The binder covers a largely hydrophobic surface on a type II toxin-antitoxin system PemK/MazF family toxin from Nonomuraea. Strands form the floor of this site, with the C-terminal helix on one side and a short helix with a more polar rim on the other.

Target sequence: MRVIQGEIWLADLGDPTGREQGFRRPVLVVSNDGFNTATPVKIVVPLTTTNRGWDNHISVSCDGTGLEKPSWAMVEHVRSVSAQRFTRRIGIAPDEVVREIIDWLTDAL

Starting nanobody: DVQLVESGGGLVQPGGSLRLSCAASESISRNFYMAWYRQGPGEQRELVAVIIGKTNTHYADSVKGRFTISRDNAKNMVYLLMSNLRPEDTAVYYCNRGNEDPWGQGTQVTVSS

Predicted structure:
Amino acid sequence: MRVIQGEIWLADLGDPTGREQGFRRPVLVVSNDGFNTATPVKIVVPLTTTNRGWDNHISVSCDGTGLEKPSWAMVEHVRSVSAQRFTRRIGIAPDEVVREIIDWLTDAL
Amino acid sequence: DVQLVESGGGLVQPGGSLRLSCAASESISRNFYMAWYRQGPGEQRELVAVIIGKTNTHYADSVKGRFTISRDNAKNMVYLLMSNLRPEDTAVYYCNRGNEDPWGQGTQVTVSS
């Protein structure tokens, strides 16, 4: 299964052992394509439809992305996810949005 | 492009420990994630560990609880602390972000009695 930076996937973020509540939600792939090809996990940022107005929640428009509602990337929740947890490709975010998210992640170091 | 140089490998007895180092030619603070991979004899290269930001980590099941990935942005270093080593950990170890940068030569770890 090929996964590309900027793609939005519906993913099951729960622990397979049941320790964490399983939660299907859109995630945006932020790992680069070399990483995505070489590894079984992808680095993702989960999306929410709740606008909390925080600076580290980056707006992701529903126009042209495949999302049904305006969404926000919760950058503070960046994590790795096995590609086996991806259930459906939703679409792809514009490169500018992806760059903004990555810039925030890089600046937080 | 960032040049990555692995070091710290060697010959160790089962149950021993090693700390691998990955030196970057440029500041790694501009890379929000880094990873260690390994390739055993006749095997495909496999992910060992990922660090995202400063403290968010992921480990392969085969090394979970025994290996610790960390980073020191001031020194442009990524580390892999390996404990309770087993013969099946024998491999060449690489640091990289997948194919984002050229793969280095790696550092050989050999676990044998």
């Amino acid at each position: 299964m090929r996964v590309i930076q900027g793609e939005i996937w519906l993913a099951d973020l729960g622990d397979p052992t049941g320790r964490e509540q399983g939660f299907r939600r859109p995630v945006l792939v932020v790992s680069n394509d070399g990483f995505n090809t070489a590894t079984p996990v992808k680095i993702v940022v989960p999306l929410t439809t709740t606008n909390r107005g925080w600076d580290n929640h980056i707006s992701v428009s529903c126009d042209g992305t495949g999302l049904e509602k305006p969404s926000w990337a919760m950058v503070e929740h960046v994590r790795s996810v096995s590609a086996q947890r991806f259930t459906r490709r939703i679409g792809i975010a514009p490169d500018e949005v992806v760059r903004e998210i990555i810039d925030w992640l890089t600046d937080a170091l | 492009d960032v040049q990555l140089v692995e070091s710290g490998g060697g010959l160790v007895q089962p149950g021993g420990s090693l700390r691998l180092s990955c030196a970057a030619s440029e500041s790694i603070s501009r890379n929000f994630y880094m990873a260690w991979y390994r390739q055993g004899p006749g095997e495909q290269r496999e992910l060992v560990a990922v660090i995202i930001g400063k403290t968010n980590t992921h480990y392969a099941d085969s090394v979970k609880g025994r290996f610790t990935i960390s980073r020191d942005n001031a020194k442009n270093m990524v580390y892999l602390l390996m404990s309770n080593l087993r013969p099946e950990d024998t491999a060449v170890y690489y640091c990289n972000r997948g194919n984002e940068d050229p793969w280095g030569q790696g550092t050989q770890v050999t676990v044998s009695s």

Structures and outcomes here are computed, not measured, with each effect coming from a comparison of predicted interfaces. Numbering runs sequentially along each chain and follows no antibody scheme. Each variant is made from, and judged against, the best design so far, called the parent sequence.

## Variant 1: Asn56Pro and Arg97Tyr

Asn56 in CDR2 hydrogen-bonds to the backbone of target Val78, while Arg97 in CDR3 grazes target Asn32 and Phe35. Replacing both is predicted to be strongly deleterious. No reliable complex emerges, so the cause is uncertain, though proline may distort CDR2 or tyrosine may crowd the rim.

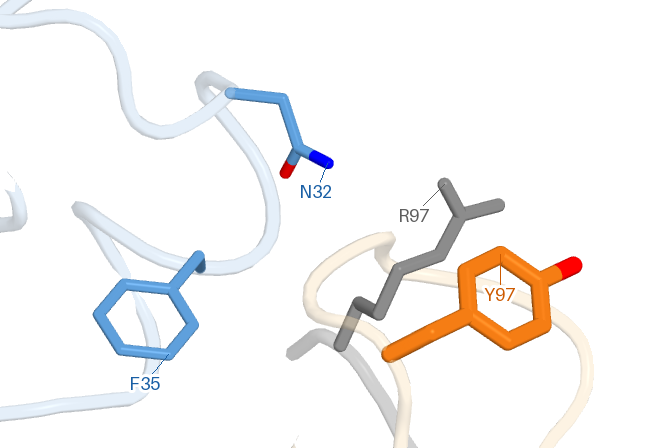
Arg97Tyr, with the old side chain in gray, the new one in orange, and target Asn32 and Phe35 in blue. Here and below, any dashes link polar atoms that lie close in one sampled model; the text goes by what most predictions agree on, which may be fewer bonds.

## Variant 2: Arg30Lys and Ile52Thr

Arg30 in CDR1 just reaches target Thr106, whereas Ile52 in CDR2 sits against target Ile43, Val78, Arg79 and Ser80. By the model, this variant is far less likely to bind. It cannot be placed with confidence, and I suspect that threonine's hydroxyl suits the greasy floor poorly.

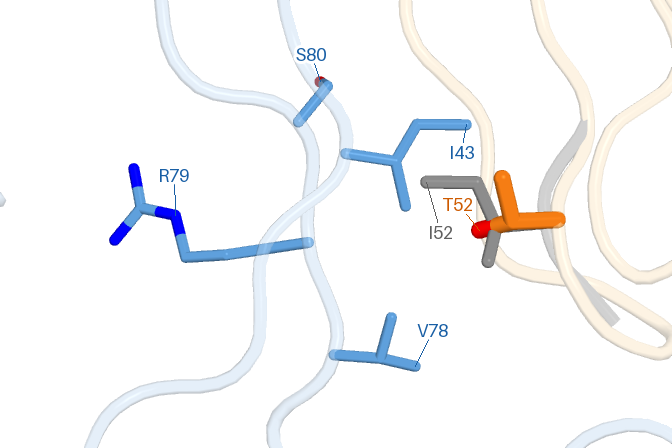
Ile52Thr, overlaid on the parent pose, with target Ile43, Val78, Arg79 and Ser80.

## Variant 3: Phe32Trp and Gly53Val

Phe32 in CDR1 nestles among target Val30, Ile102 and Leu105, and Gly53 in CDR2 skims target Leu109. The pair is predicted to bind much more weakly, with no dependable pose. Both mutations add bulk, and the indole may be too large for the space that phenylalanine fills.

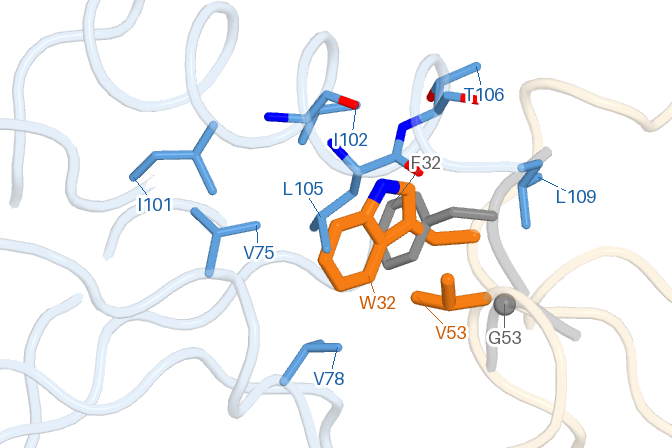
Phe32Trp and Gly53Val, overlaid on the parent pose, near target Val78, Ile102, Leu105 and Leu109.

## Variant 4: Gly53Leu and Gly98Asn

Both glycines make only glancing contact, Gly53 with target Leu109 and Gly98 in CDR3 with target Gly34, Phe35 and Ala38. The variant is superior by the score and becomes the parent sequence. Leu53 now lies against target Val78 and Leu105, and Asn98 meets target Asn32. Filling unused space probably helps, though either side chain could be responsible.

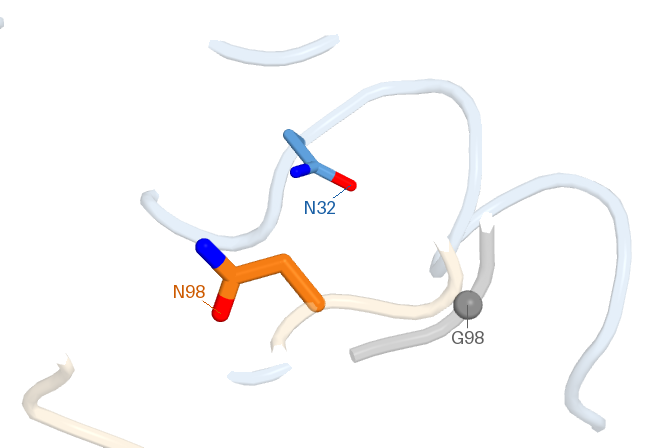
Gly98Asn beside target Asn32, with the old binder overlaid on the new pose.

## Variant 5: Tyr33Phe and Asn98Ser

Tyr33 in CDR1 contacts target Ser31, Phe35 and Ile43 and hydrogen-bonds to the backbone of target Asn32, a residue that binder Asn98 also touches. These mutations are predicted to be beneficial, and both are carried forward.

Phe33 keeps target Phe35 and Ile43, while Ser98 hydrogen-bonds to target Asn32 and rests on Gly34 and Phe35. Binder Tyr37 loses its contact with target Thr39. A plain ring on the hydrophobic floor and a small hydroxyl at the rim may be the better division of labor.

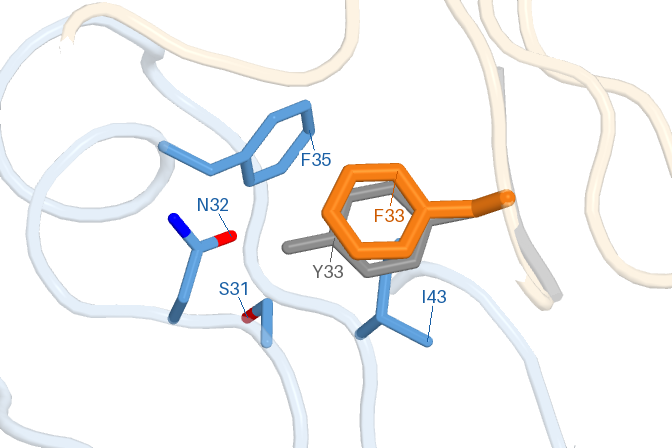
Tyr33Phe with target Ser31, Asn32, Phe35 and Ile43.

## Variant 6: Phe32Asp and Glu100Phe

Phe32 covers target Val30, Ile102 and Leu105, and Glu100 in CDR3 hydrogen-bonds to target Asn32 and the Gly34 backbone. Predicted binding is far weaker, and the binder finds no convincing position. Both changes look mismatched, since one puts a charge on a hydrophobic patch and the other removes hydrogen-bond acceptors from the rim.

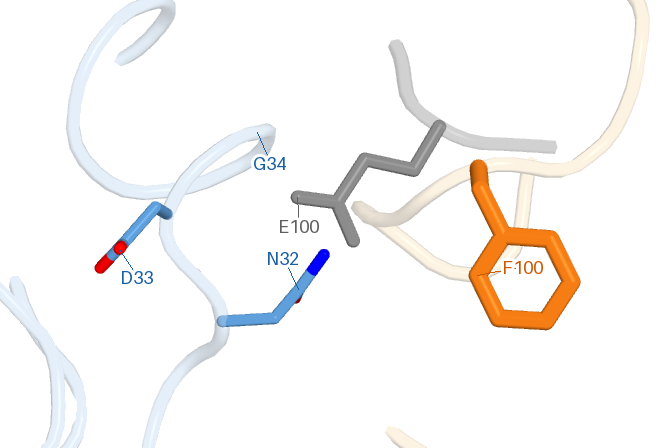
Glu100Phe, overlaid on the parent pose, with target Asn32, Asp33 and Gly34.

## Variant 7: Asn56Ser and Ser98Gly

Asn56 bonds to the backbone of target Val78, and Ser98 bonds to target Asn32 while touching Gly34 and Phe35. Shortening both gives a markedly inferior variant by the score. Ser56 scarcely reaches target Val78, and Gly98 makes a backbone-to-backbone hydrogen bond with target Phe35. That bond apparently cannot make up for thinning two parts of the interface at once.

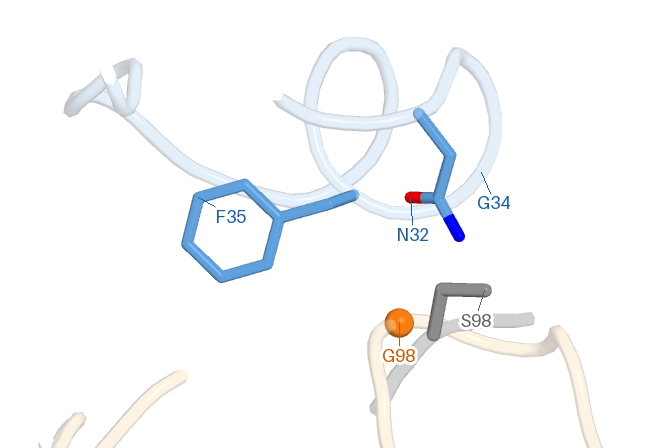
Ser98Gly with target Asn32, Gly34 and Phe35.

## Variant 8: Arg30Ser and Ile52Leu

Arg30 brushes target Thr106 and Leu109, and Ile52 lies across target Ile43 and Val78 through Ser80. The model makes binding much less likely and offers no trustworthy pose. Leucine is about as hydrophobic as isoleucine, so if position 52 is responsible, the shape of the side chain probably matters too.

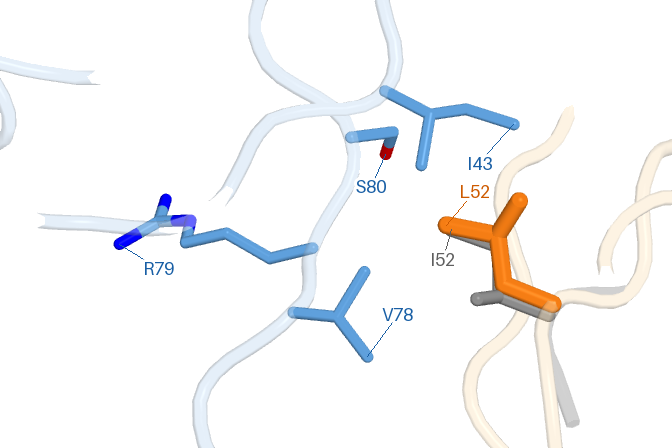
Ile52Leu, overlaid on the parent pose, with target Ile43, Val78, Arg79 and Ser80.

## Variant 9: Phe32Pro and Asn99Tyr

Phe32 engages target Val30, Ile102 and Leu105, while Asn99 in CDR3 lightly touches target Gly34, Thr37 and Ala38. The predicted effect is severely deleterious.

Pro32 meets target Leu105 and Leu109, and Tyr99 contacts target Ile102 and bonds through its backbone to target Asn32. Binder Phe33 leaves target Phe35 for the patch that Phe32 vacates, and binder Ser98 and Glu100 lose their bonds to target Asn32. The binder seems to slip into a poorer register.

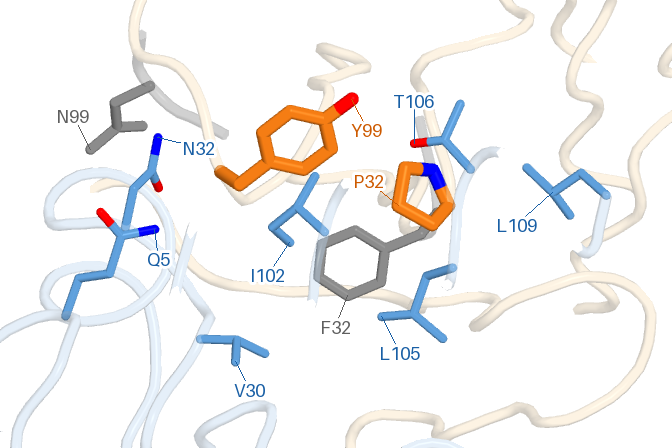
Phe32Pro and Asn99Tyr near target Val30, Asn32, Ile102, Leu105 and Leu109.

## Variant 10: Val50Leu and His58Tyr

In CDR2, Val50 touches target Phe35, and His58 rests on target Val41 and Ser80. This variant is predicted to bind more tightly and takes over as the parent sequence.

Leu50 reaches target Ile43 as well as Phe35, Tyr58 retains target Val41 alone, and binder Glu100 loses some packing against target Asn32. The longer leucine plausibly fills the floor better, but its share cannot be separated from the tyrosine's.

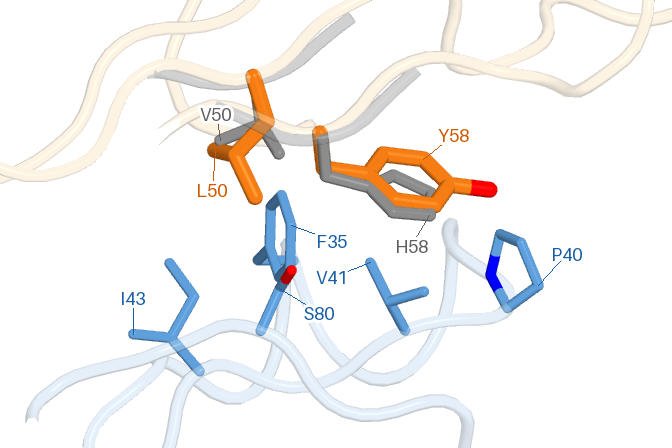
Val50Leu and His58Tyr with target Phe35, Pro40, Val41, Ile43 and Ser80.

## Variant 11: Ile28Phe and Leu53Pro

Ile28 in CDR1 grazes target Leu109, and Leu53 fits against target Val78, Leu105 and Leu109. By the score, the result is far inferior. Phe28 makes no consistent contact, and Pro53 gives up target Val78. Binder Ile52 also loses target Ser80, binder Lys54 loses target Leu109, and binder Ser98 loses its bond to target Asn32. Proline may be reshaping CDR2 and unsettling its neighbors.

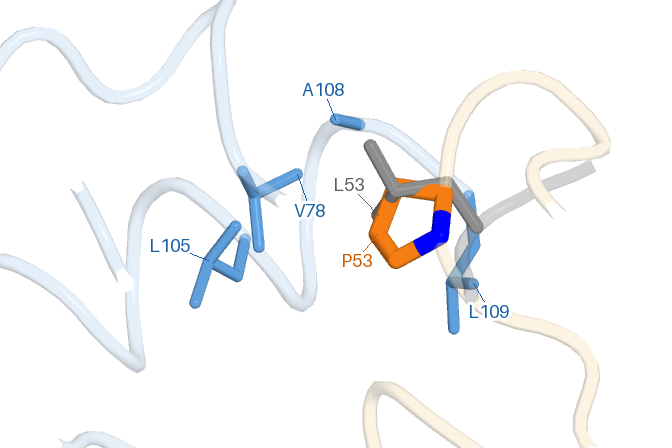
Leu53Pro with target Val78, Leu105, Ala108 and Leu109.

## Variant 12: Asn56Ile and Asn99His

Asn56 holds its hydrogen bond to the target Val78 backbone, and Asn99 lies on target Gly34. The mutations are predicted to be neutral, so the parent sequence stays. Ile56 only skims target Val78, while His99 contacts target Gly34 and Ala38. Either the hydrogen bond is worth little or the histidine offsets its loss.

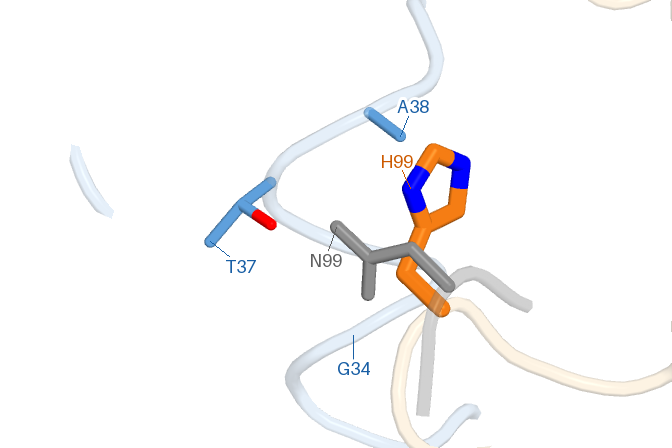
Asn99His with target Gly34, Thr37 and Ala38.

## Variant 13: Asn31Ser and Asn99His

Asn31 in CDR1 has marginal contact with target Leu109, and Asn99 again starts on target Gly34. By the model, binding is about equally likely, and neither mutation is kept. Ser31 stays marginal, and His99 touches target Gly34 and Phe35. Binder Ser98 loses its bond to target Asn32, and binder Glu100 lets go of target Gly34, which suggests that the rim accepts more than one arrangement.

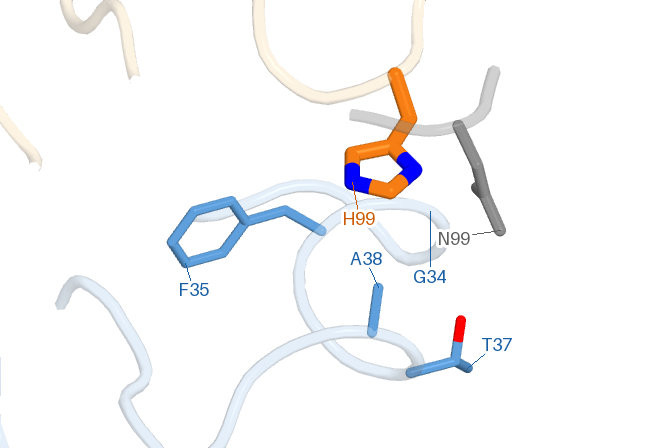
Asn99His with target Gly34, Phe35, Thr37 and Ala38.

## Variant 14: Arg30Leu and Ile52Thr

Arg30 sits at the fringe by target Thr106 and Leu109, with Ile52 centered on target Ile43, Val78, Arg79 and Ser80. Much weaker binding is predicted, without a credible pose. Threonine now gives the same result alongside two different mutations at position 30, which points toward position 52 without isolating it.

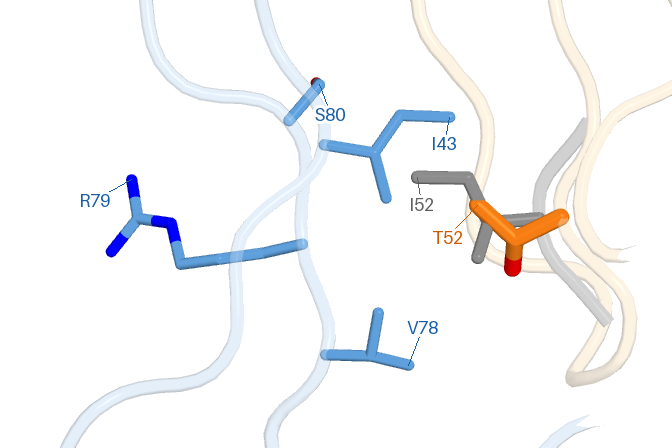
Ile52Thr, overlaid on the parent pose, against target Ile43, Val78, Arg79 and Ser80.

## Variant 15: Ser29Gly and Tyr58Val

Ser29 in CDR1 brushes target Thr106 and Leu109, and Tyr58 leans on target Val41. The model rates this variant far less likely to bind. Gly29 has no stable contact, and Val58 leaves target Val41 and only just reaches Ser80. Valine is probably too short to stand in for a ring, and glycine may also loosen CDR1.

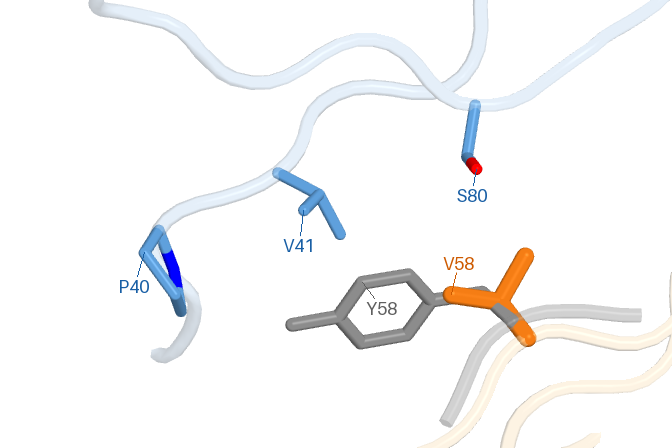
Tyr58Val with target Pro40, Val41 and Ser80.

## Variant 16: Leu50Phe and Asn99Asp

Leu50 spans target Phe35 and Ile43, while Asn99 touches target Gly34. Together the mutations are predicted to be highly deleterious. There is no reliable pose to inspect, but the ring may overfill the floor, or the new carboxylate may sit badly near binder Glu100 and target Asp33.

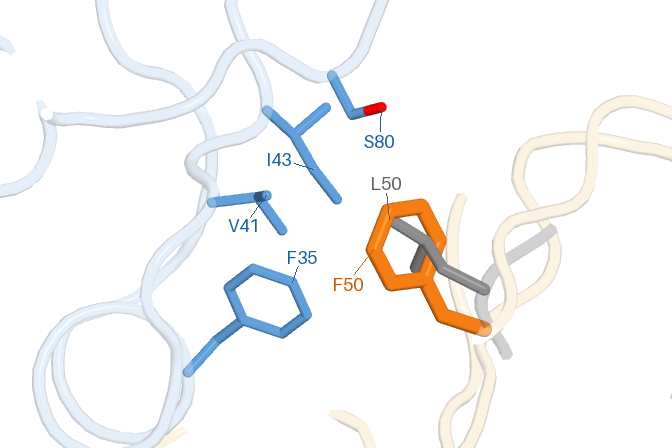
Leu50Phe with target Phe35, Val41, Ile43 and Ser80.

## Variant 17: Arg30Glu and Phe33Tyr

Arg30 skims target Thr106 and Leu109, and Phe33 rests on target Phe35 and Ile43. This variant is inferior by the score. Glu30 keeps the same faint contacts, while Tyr33 regains target Ser31 and hydrogen-bonds to the backbone and side chain of target Asn32. Binder Phe32, however, loses target Ile43. Burying the hydroxyl may cost more than its bonds repay, although the charge reversal could contribute.

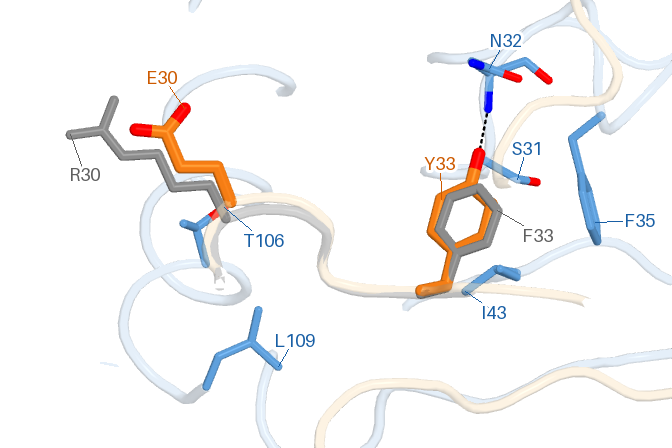
Phe33Tyr and Arg30Glu with target Ser31, Asn32, Phe35, Ile43, Thr106 and Leu109.

## Variant 18: Ile52Phe and Ser98Phe

Ile52 covers target Ile43 and Val78 through Ser80, and Ser98 tucks against target Gly34 and Phe35 while bonding to Asn32. The variant is predicted to bind far more weakly and cannot be reliably positioned. One or both sites probably lack room for a phenyl ring.

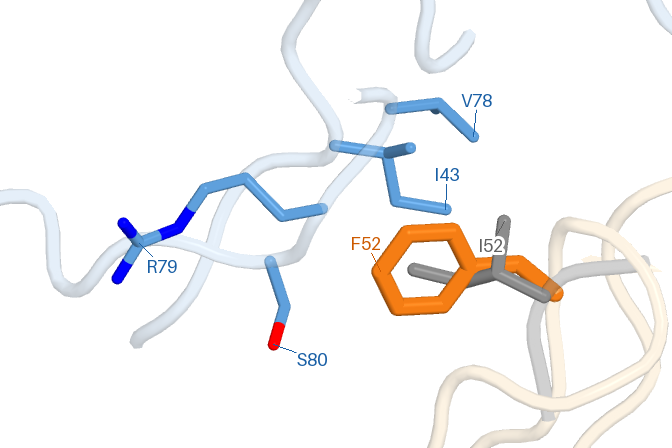
Ile52Phe, overlaid on the parent pose, with target Ile43, Val78, Arg79 and Ser80.

## What the predictions favor

The best design is variant 10, which carries Tyr33Phe, Val50Leu, Gly53Leu, His58Tyr and Gly98Ser relative to the start. By the model it is far more likely to bind than the starting nanobody, and its interface is predicted with confidence.

Final sequence: DVQLVESGGGLVQPGGSLRLSCAASESISRNFFMAWYRQGPGEQRELVALIILKTNTYYADSVKGRFTISRDNAKNMVYLLMSNLRPEDTAVYYCNRSNEDPWGQGTQVTVSS

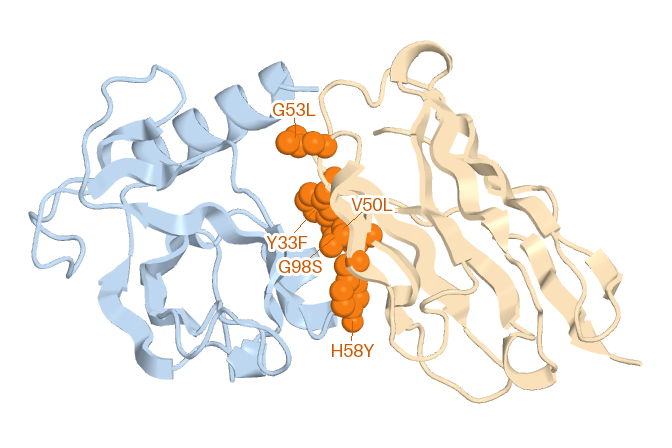
The final complex, with the target in pale blue, the binder in pale orange, and side chains that differ from the start as orange spheres.

The predictions favor a closely fitted hydrophobic center. Binder Phe32 lies on target Val30, Ile43, Ile102 and Leu105, and binder Phe33 and Leu50 share target Phe35 and Ile43. Binder Ile52 covers the strands, while Leu53 bridges target Val78 and the C-terminal helix. Around this center, the favored binder has a ring at position 58 against target Val41, framework Leu47 against target Thr39 and Pro40, and polar Ser98 and Glu100 facing target Asn32 and Gly34. Binder positions 31, 56 and 99 appear to allow some variation.

Because mutations come in pairs, the cautions about individual binder positions are inferences. The predictions argue against replacing Phe32 or Ile52, even conservatively, and against proline in CDR2, phenylalanine at 50 or 98, a hydroxyl on the ring at 33, or a short side chain at 58. They lean instead toward leucine-sized additions where the hydrophobic surface has room, with polar groups kept at the rim.